Engineer: The target is a GIY-YIG nuclease family protein from the Terrabacteria group, possibly a single domain of it: MKGRVRGMEELLEKVNKLPEEPGVYLFKDDAGQVLYVGKAVSLRHRVRSYFQGSQSPKVLALLEKARDLAYIVTANEVEALVLEANLIKQHRPRYNVVLKDDKTYPY

The starting binder is this nanobody: QVQLVETGGGLVQAGGSLRLSCAASGNISDFISMGWYRQAPGKQRELVAAIYSGGITYYADSVQGRFTISRDNAKNAVYLQMNSLTPEDTAVYFCNARRFSPRNSAEVEDYWGQGTQVTVSS

Co-folded model of the target and the binder:
Amino acid sequence: MKGRVRGMEELLEKVNKLPEEPGVYLFKDDAGQVLYVGKAVSLRHRVRSYFQGSQSPKVLALLEKARDLAYIVTANEVEALVLEANLIKQHRPRYNVVLKDDKTYPY
Amino acid sequence: QVQLVETGGGLVQAGGSLRLSCAASGNISDFISMGWYRQAPGKQRELVAAIYSGGITYYADSVQGRFTISRDNAKNAVYLQMNSLTPEDTAVYFCNARRFSPRNSAEVEDYWGQGTQVTVSS
């Protein structure tokens, strides 16, 4: 049984190891393509929130495709903001467009 | 393995200028960022400026408008032009580079130079 259930368990293991530091996180698919880039004051708290409670259909679609997580600890929240912008410009992740179009103001 | 070599530090009068250079050896095709940190005696190391793979830059508030970071991609090098220096800029300056590990693209590797002293006299 390859797919969503097994991929979710592996992803959650990486999420539980995240530091409580400011930074940027990247959700990736099984081919290594960057699906979404986000920033956080606490990487652990922010990324864990994706797996808690009810999520919008667009967030659920992201999580269904996500297979890997990368993160970069930053010096502070301002660097996280700048680095996030750089990585979005570089990768043009599909779900940064999709989730932005939901007109939600999370944070 | 990547090695970083800083040059260009020294002694300068307040109001003067210095240009720091940092050259990377080895393969850095995957670098997320290169940049400069500084550490004054008795203080924590702080990020001064960075340039990211997509060309976006970061500057600490204390140096905004006085310092300019730039990158030469052909040489895998970054430069920090420091203008209008004040004694508060006195510190050891460290070059830093970050990349995703070639062995595990979810892991970040940090590389540091040995540092170069910048001293600004009043």
């Amino acid at each position: 049984m390859k797919g969503r259930v097994r991929g979710m368990e592996e992803l959650l293991e990486k999420v539980n190891k995240l530091p409580e530091e400011p930074g940027v996180y990247l959700f990736k698919d099984d081919a290594g393509q960057v699906l979404y880039v986000g920033k956080a004051v606490s990487l652990r708290h922010r990324v864990r929130s994706y797996f808690q409670g009810s999520q919008s259909p667009k967030v659920l679609a992201l999580l269904e495709k996500a297979r890997d997580l990368a993160y970069i600890v930053t010096a502070n929240e301002v660097e996280a903001l700048v680095l996030e912008a750089n990585l979005i410009k570089q990768h043009r992740p599909r779900y940064n467009v999709v989730l932005k179009d939901d007109k939600t103001y999370p944070y | 393995q990547v090695q970083l070599v800083e040059t260009g530090g020294g002694l300068v009068q307040a109001g003067g200028s210095l240009r720091l250079s940092c050259a990377a050896s080895g393969n850095i095709s995957d670098f997320i960022s290169m940049g400069w940190y500084r550490q004054a005696p008795g203080k924590q190391r702080e990020l001064v400026a960075a340039i990211y793979s997509g060309g976006i830059t970061y500057y600490a508030d204390s140096v905004q408008g006085r310092f300019t970071i730039s990158r030469d991609n052909a040489k895998n090098a970054v430069y920090l032009q420091m203008n209008s220096l004040t004694p508060e800029d006195t510190a050891v300056y460290f070059c830093n580079a970050r990349r995703f590990s070639p062995r595990n693209s979810a892991e970040v590797e940090d590389y540091w130079g040995q540092g170069t002293q910048v001293t600004v006299s009043s």

How does it sit on the target?

Analyst: Every structure and binding outcome here is predicted rather than measured. Residues are numbered sequentially along each chain, not by an antibody scheme.

The binder's CDR2 lies against a target helix. Its Tyr52 and Tyr58 flank target Glu79 and Val82, while its Ser53, Gly54 and Ile56 gather around target Asn86. CDR3 covers the neighboring strands, with Arg98, Phe100 and Val108 against target Ile72, Ser105 at target Lys28, and Ala106 on target Ala70. Ile32 of CDR1 also meets target Ile72, and framework Leu47 rests on target Ala75 and Glu79.

Engineer: Does Thr57Leu in CDR2 reduce how well the binder holds onto the target?

Analyst: No, the predicted hold is about the same. Threonine and leucine both merely graze target Val82, so the added hydrophobic bulk probably has little to work with. The starting design remains the running best.

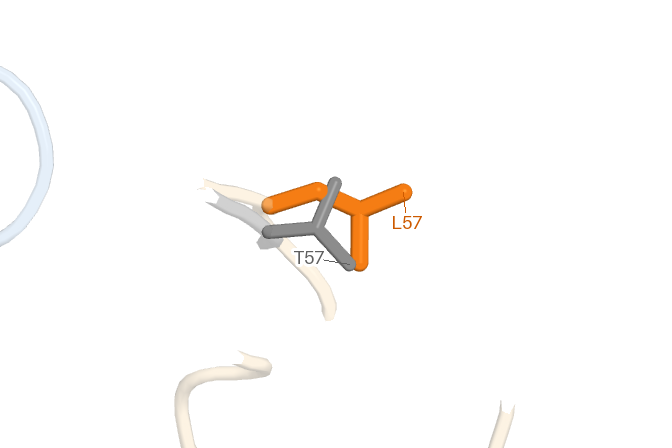
Thr57Leu, with the old side chain gray and the new one orange; target residues are blue in close-ups, but none is near enough to appear here. Here and below, any dashes link polar atoms that lie close in one sampled model; a bond that most other predictions lack is treated as absent in the text.

Engineer: Were the binder to carry Tyr58Gln in CDR2, how would it fare against the running best?

Analyst: It is predicted to fare far worse. Tyr58 hydrogen-bonds to target Asn76 and lies against Val78, Glu79 and Val82. With glutamine, the binder cannot be placed reliably. Glutamine can form hydrogen bonds too, so the missing ring may be what matters.

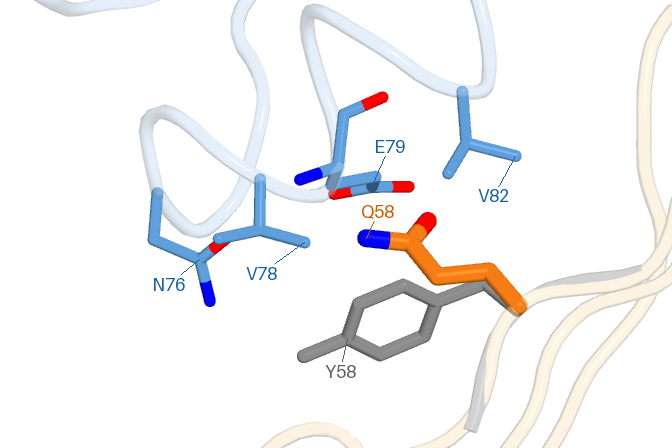
Tyr58Gln laid onto the earlier pose, with target Asn76, Val78, Glu79 and Val82.

Engineer: Is Arg98Asn in CDR3 deleterious to binding?

Analyst: Yes, severely so in the prediction. Arg98 leans on target Ile72, hydrogen-bonds to the Val73 backbone and forms a salt bridge with Glu79. The variant has no dependable pose. Asparagine is short and uncharged, and presumably cannot span strand and helix as arginine does.

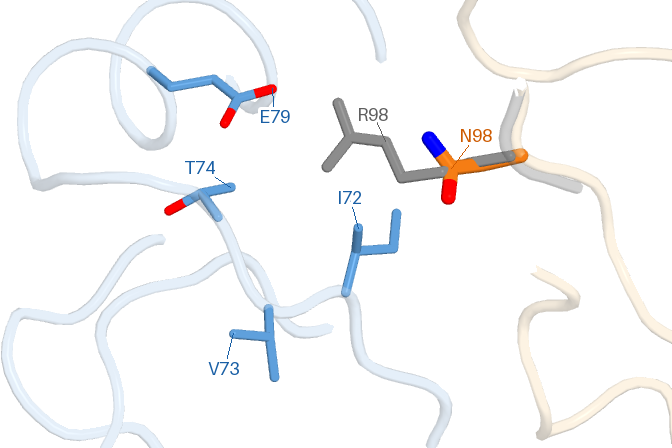
Arg98Asn laid onto the earlier pose, with target Ile72, Val73, Thr74 and Glu79.

Engineer: Does the CDR2 variant with Ser53Pro and Gly54Ile enhance binding?

Analyst: No, predicted binding falls sharply, and the binder's placement becomes uncertain. Ser53 hydrogen-bonds to target Asn86 and Gln90, and the Gly54 backbone to target Asn86 and Lys89. Proline removes a hydroxyl, and both mutations restrict the backbone, which may distort the turn. Their separate effects cannot be told apart.

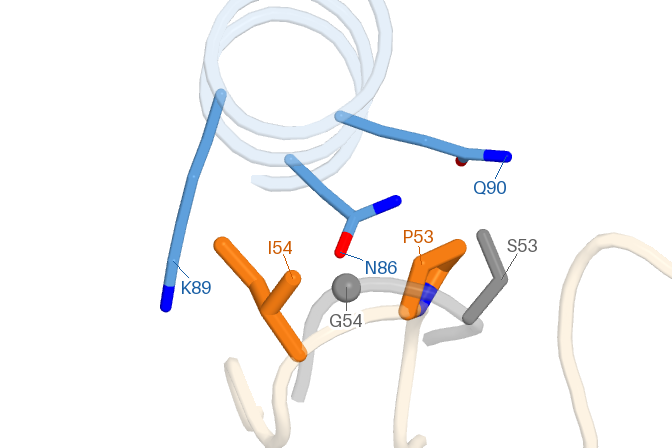
Ser53Pro and Gly54Ile laid onto the earlier pose, with target Asn86, Lys89 and Gln90.

Engineer: Tell me whether Ile56Ser in CDR2 leaves binding better or worse than the running best.

Analyst: Better, as modelled. Isoleucine rests on target Ala85 and Asn86, whereas serine only brushes Val82 and Asn86. Elsewhere, binder Ser105 gains a hydrogen bond to target Lys28, and binder Gly54 loses its backbone bond to target Lys89. A small polar residue may suit this spot, though the contacts do not clearly explain the gain. Ile56Ser is carried forward.

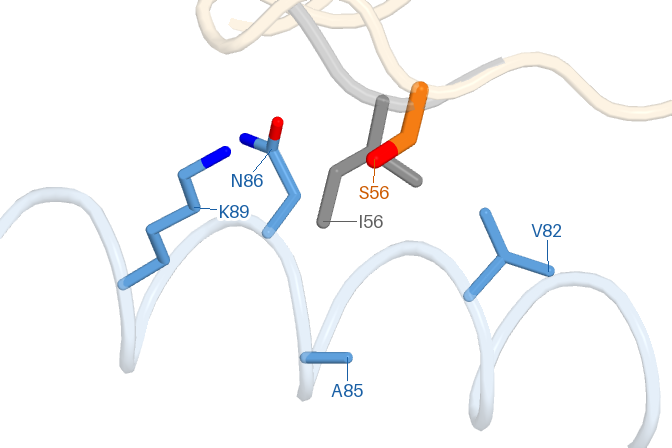
Ile56Ser, with target Val82, Ala85, Asn86 and Lys89.

Engineer: Does Arg98His loosen the binder's hold?

Analyst: Yes, the expected hold is greatly reduced, and no trustworthy pose emerges. Histidine is shorter than arginine and mostly uncharged at neutral pH, so it is probably a poor substitute in the salt bridge to target Glu79 and the bond to the Val73 backbone.

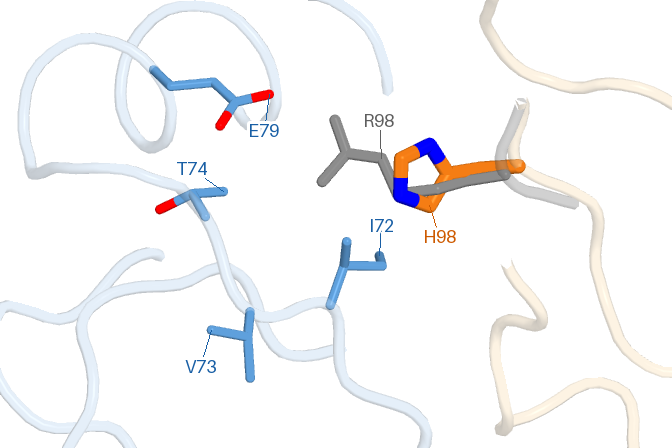
Arg98His laid onto the earlier pose, with target Ile72, Val73, Thr74 and Glu79.

Engineer: Were the binder to carry Phe100Ile in CDR3, how would it fare?

Analyst: Far worse than the running best, by prediction. Isoleucine still touches target Leu26 and Ile72, as phenylalanine does. However, binder Ser105 trades its hydrogen bonds with target Lys28 for bonding to Asp68, and binder Ala106 leaves target Ala70. The flat ring may help position the rest of the loop in a way the smaller, branched side chain cannot.

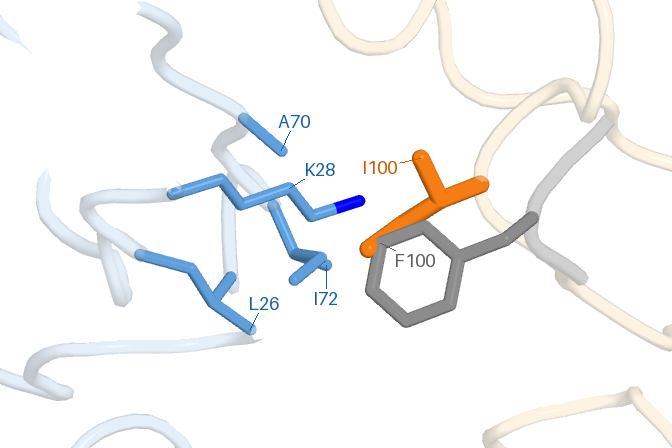
Phe100Ile, with target Leu26, Lys28, Ala70 and Ile72.

Engineer: Is Tyr52Glu in CDR2 deleterious?

Analyst: Yes, it is predicted to be highly deleterious. Tyr52 hydrogen-bonds to target Glu79 and nestles among Glu79, Val82, Leu83 and Asn86. The variant finds no convincing placement, plausibly because glutamate strips the ring from a partly hydrophobic patch and brings negative charge near target Glu79.

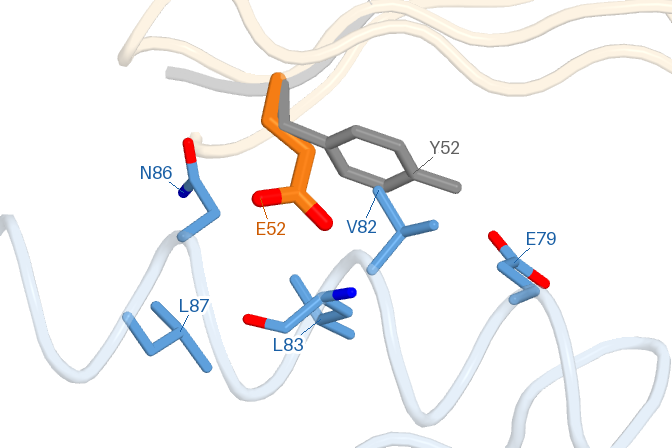
Tyr52Glu laid onto the earlier pose, with target Glu79, Val82, Leu83, Asn86 and Leu87.

Engineer: Does Ala106Ser in CDR3 enhance binding?

Analyst: Yes, it enhances predicted binding. Serine keeps alanine's contact with target Ala70 and adds a hydrogen bond to Asp68. The likely benefit is a hydroxyl that finds a polar partner while adding little bulk. Ala106Ser joins Ile56Ser in the running best.

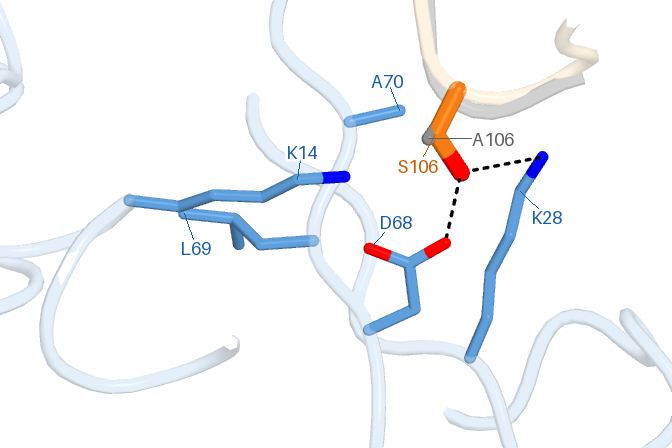
Ala106Ser, with target Lys14, Lys28, Asp68, Leu69 and Ala70.

Engineer: Tell me whether Tyr52Arg leaves binding better or worse.

Analyst: Far worse, as computed, with the binder's position unresolved. Arginine could in principle pair with target Glu79, but it apparently cannot replace tyrosine's fit against Val82, Leu83 and Asn86. Since both charges fail here, the site seems to favor an uncharged ring.

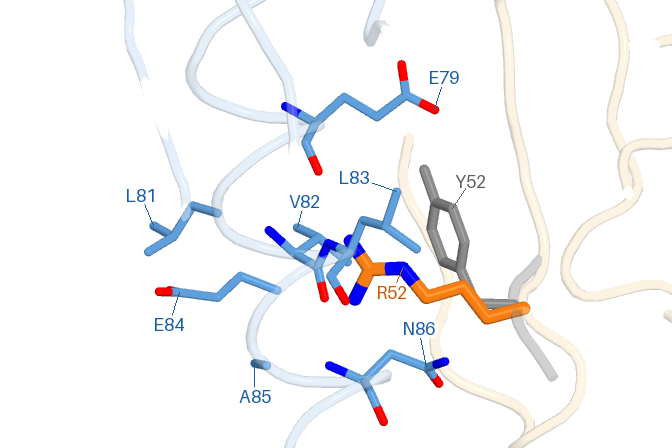
Tyr52Arg laid onto the earlier pose, with target residues including Glu79, Val82, Leu83 and Asn86.

Engineer: Does Ser53Phe reduce the binder's hold?

Analyst: Yes, the predicted hold is reduced. Serine hydrogen-bonds to target Asn86 and Gln90. Phenylalanine bonds to Asn86 through its backbone and simply lies against Gln90, while binder Gly54 loses its backbone bond to Asn86. This polar stretch of helix appears to prefer a small hydrogen-bonding partner.

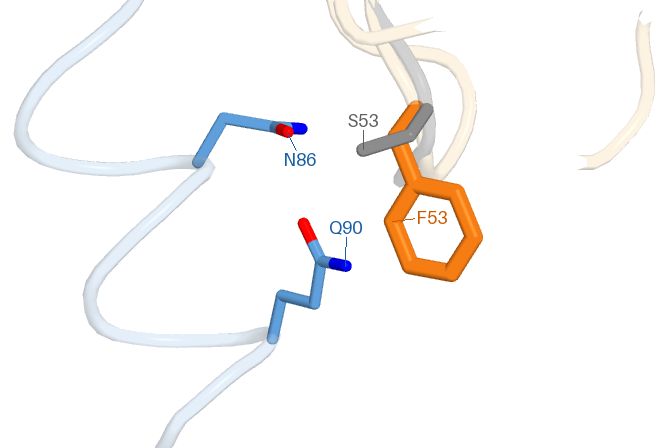
Ser53Phe, with target Asn86 and Gln90.

Engineer: Were CDR3 to carry both Arg98Met and Ser106Trp, how would the binder fare?

Analyst: It is expected to fare far worse than the running best, and its pose is unreliable. Methionine could lie on target Ile72 but cannot form arginine's salt bridge with Glu79. Tryptophan puts a large ring where serine fits beside target Asp68 and Ala70. The other mutations of binder Arg98 make its loss a plausible cause, but this variant isolates neither change.

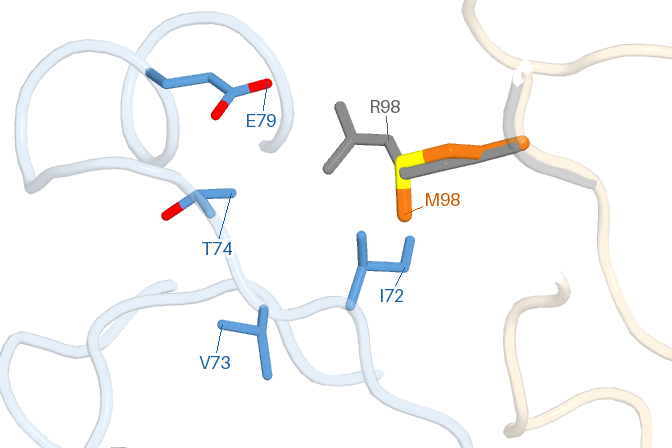
Arg98Met laid onto the earlier pose, with target Ile72, Val73, Thr74 and Glu79.

Engineer: Is Tyr58Leu deleterious?

Analyst: Yes, strongly so in the model. In the running best, Tyr58 hydrogen-bonds to target Asn76 and contacts Val78 and Glu79. Leucine retains only the Glu79 contact. Neither polar glutamine nor hydrophobic leucine suffices, which suggests the site uses tyrosine's reach, ring and hydroxyl together.

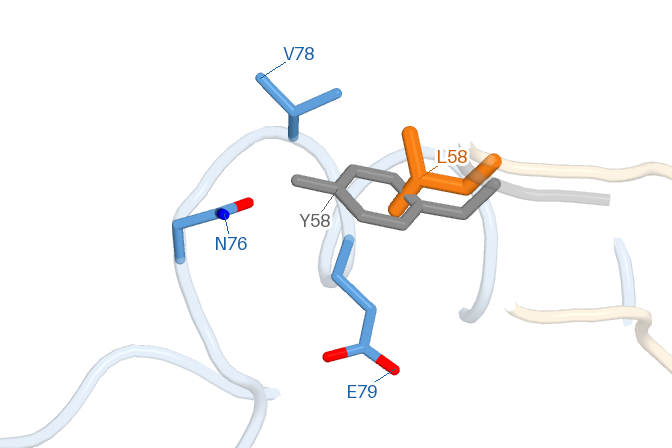
Tyr58Leu, with target Asn76, Val78 and Glu79.

Engineer: Does Ser105Tyr in CDR3 enhance binding?

Analyst: No, it reduces predicted binding. The backbone hydrogen bond to target Lys28 survives, but the one from serine's side chain goes. Tyrosine's hydroxyl probably sits too far out to take its place.

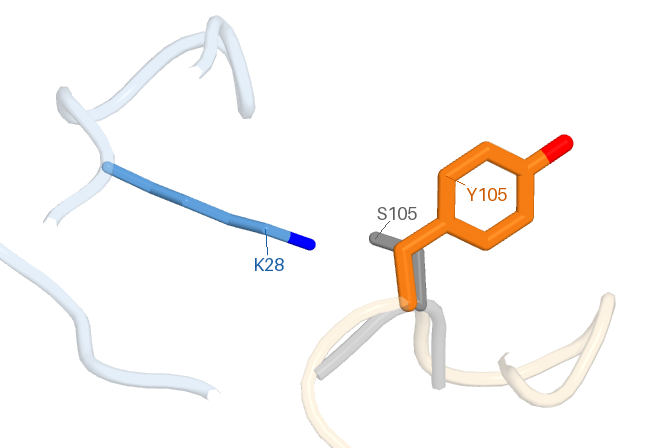
Ser105Tyr, with target Lys28.

Engineer: Tell me whether Gly55Ser in CDR2, together with Phe100Trp in CDR3, leaves binding better or worse.

Analyst: Better, according to the prediction. Binder position 55 only skims target Asn86, before and after. In the running best, Phe100 covers target Leu26, Ala70 and Ile72, and tryptophan meets the same residues. Its larger ring may cover that hydrophobic patch more fully, but the contacts do not settle this, and neither mutation can be credited alone. Both are carried forward.

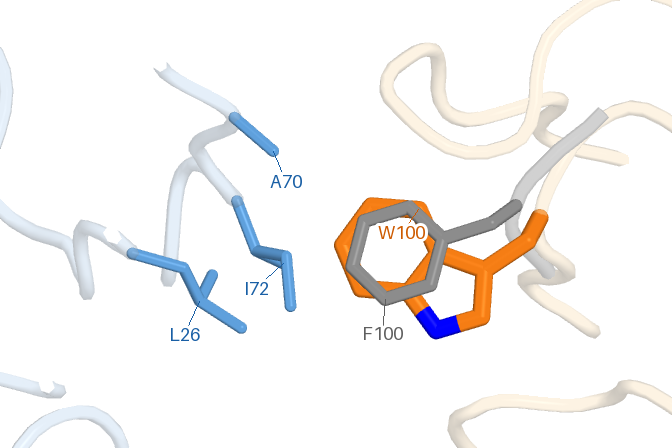
Phe100Trp, with target Leu26, Ala70 and Ile72.

Engineer: Does Ser56Leu weaken the binder's hold?

Analyst: No, the modelled hold is about unchanged. Ser56 now hydrogen-bonds to target Asn86, and leucine exchanges that for close contact with Ala85 and Asn86, perhaps an even trade. The earlier gain from replacing isoleucine therefore does not imply that this position must be small or polar. The running best keeps serine.

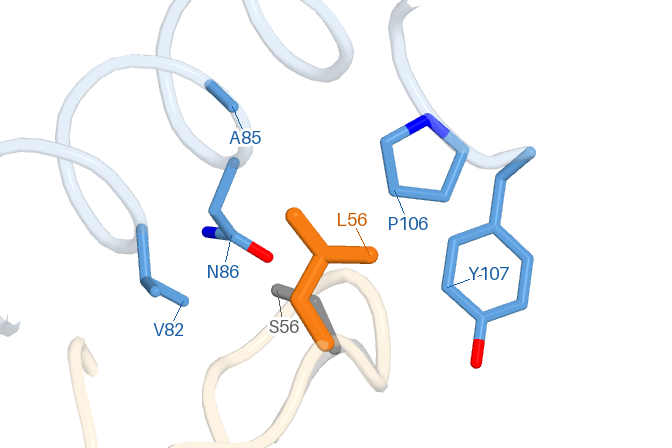
Ser56Leu, with target Val82, Ala85, Asn86, Pro106 and Tyr107.

Engineer: Which design is best overall?

Analyst: The one carrying Gly55Ser, Ile56Ser, Phe100Trp and Ala106Ser. It is predicted to bind far better than the start, and its interface is modelled with confidence. Its sequence is: QVQLVETGGGLVQAGGSLRLSCAASGNISDFISMGWYRQAPGKQRELVAAIYSGSSTYYADSVQGRFTISRDNAKNAVYLQMNSLTPEDTAVYFCNARRWSPRNSSEVEDYWGQGTQVTVSS

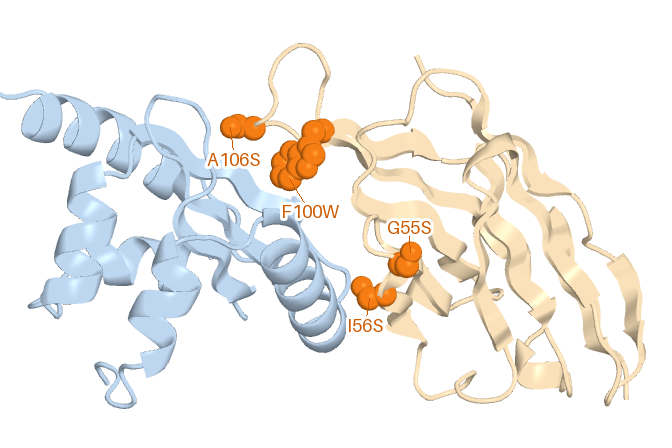
The final complex, with the target pale blue, the binder pale orange and the side chains that differ from the start as orange spheres.

Engineer: What does this target want from a binder?

Analyst: The predictions favor an interface built around target Glu79, with binder Tyr52 and Tyr58 supplying rings and hydrogen bonds along the helix, and binder Arg98 linking Glu79 to the strand at Ile72 and Val73. They also favor a large aromatic at binder position 100, over target Leu26, Ala70 and Ile72.

At the polar edges, serine does well. In the final design, Ser53 bonds to target Gln90, Ser56 to target Asn86, the Ser105 backbone to target Lys28, and Ser106 to target Lys28 and Asp68. Binder positions 56 and 57 both tolerate leucine.

On the binder, the predictions argue against charge at 52, losing the ring at 58 or 100, giving up arginine at 98, bulky aromatics at 53 or 105, and proline with isoleucine at 53 and 54.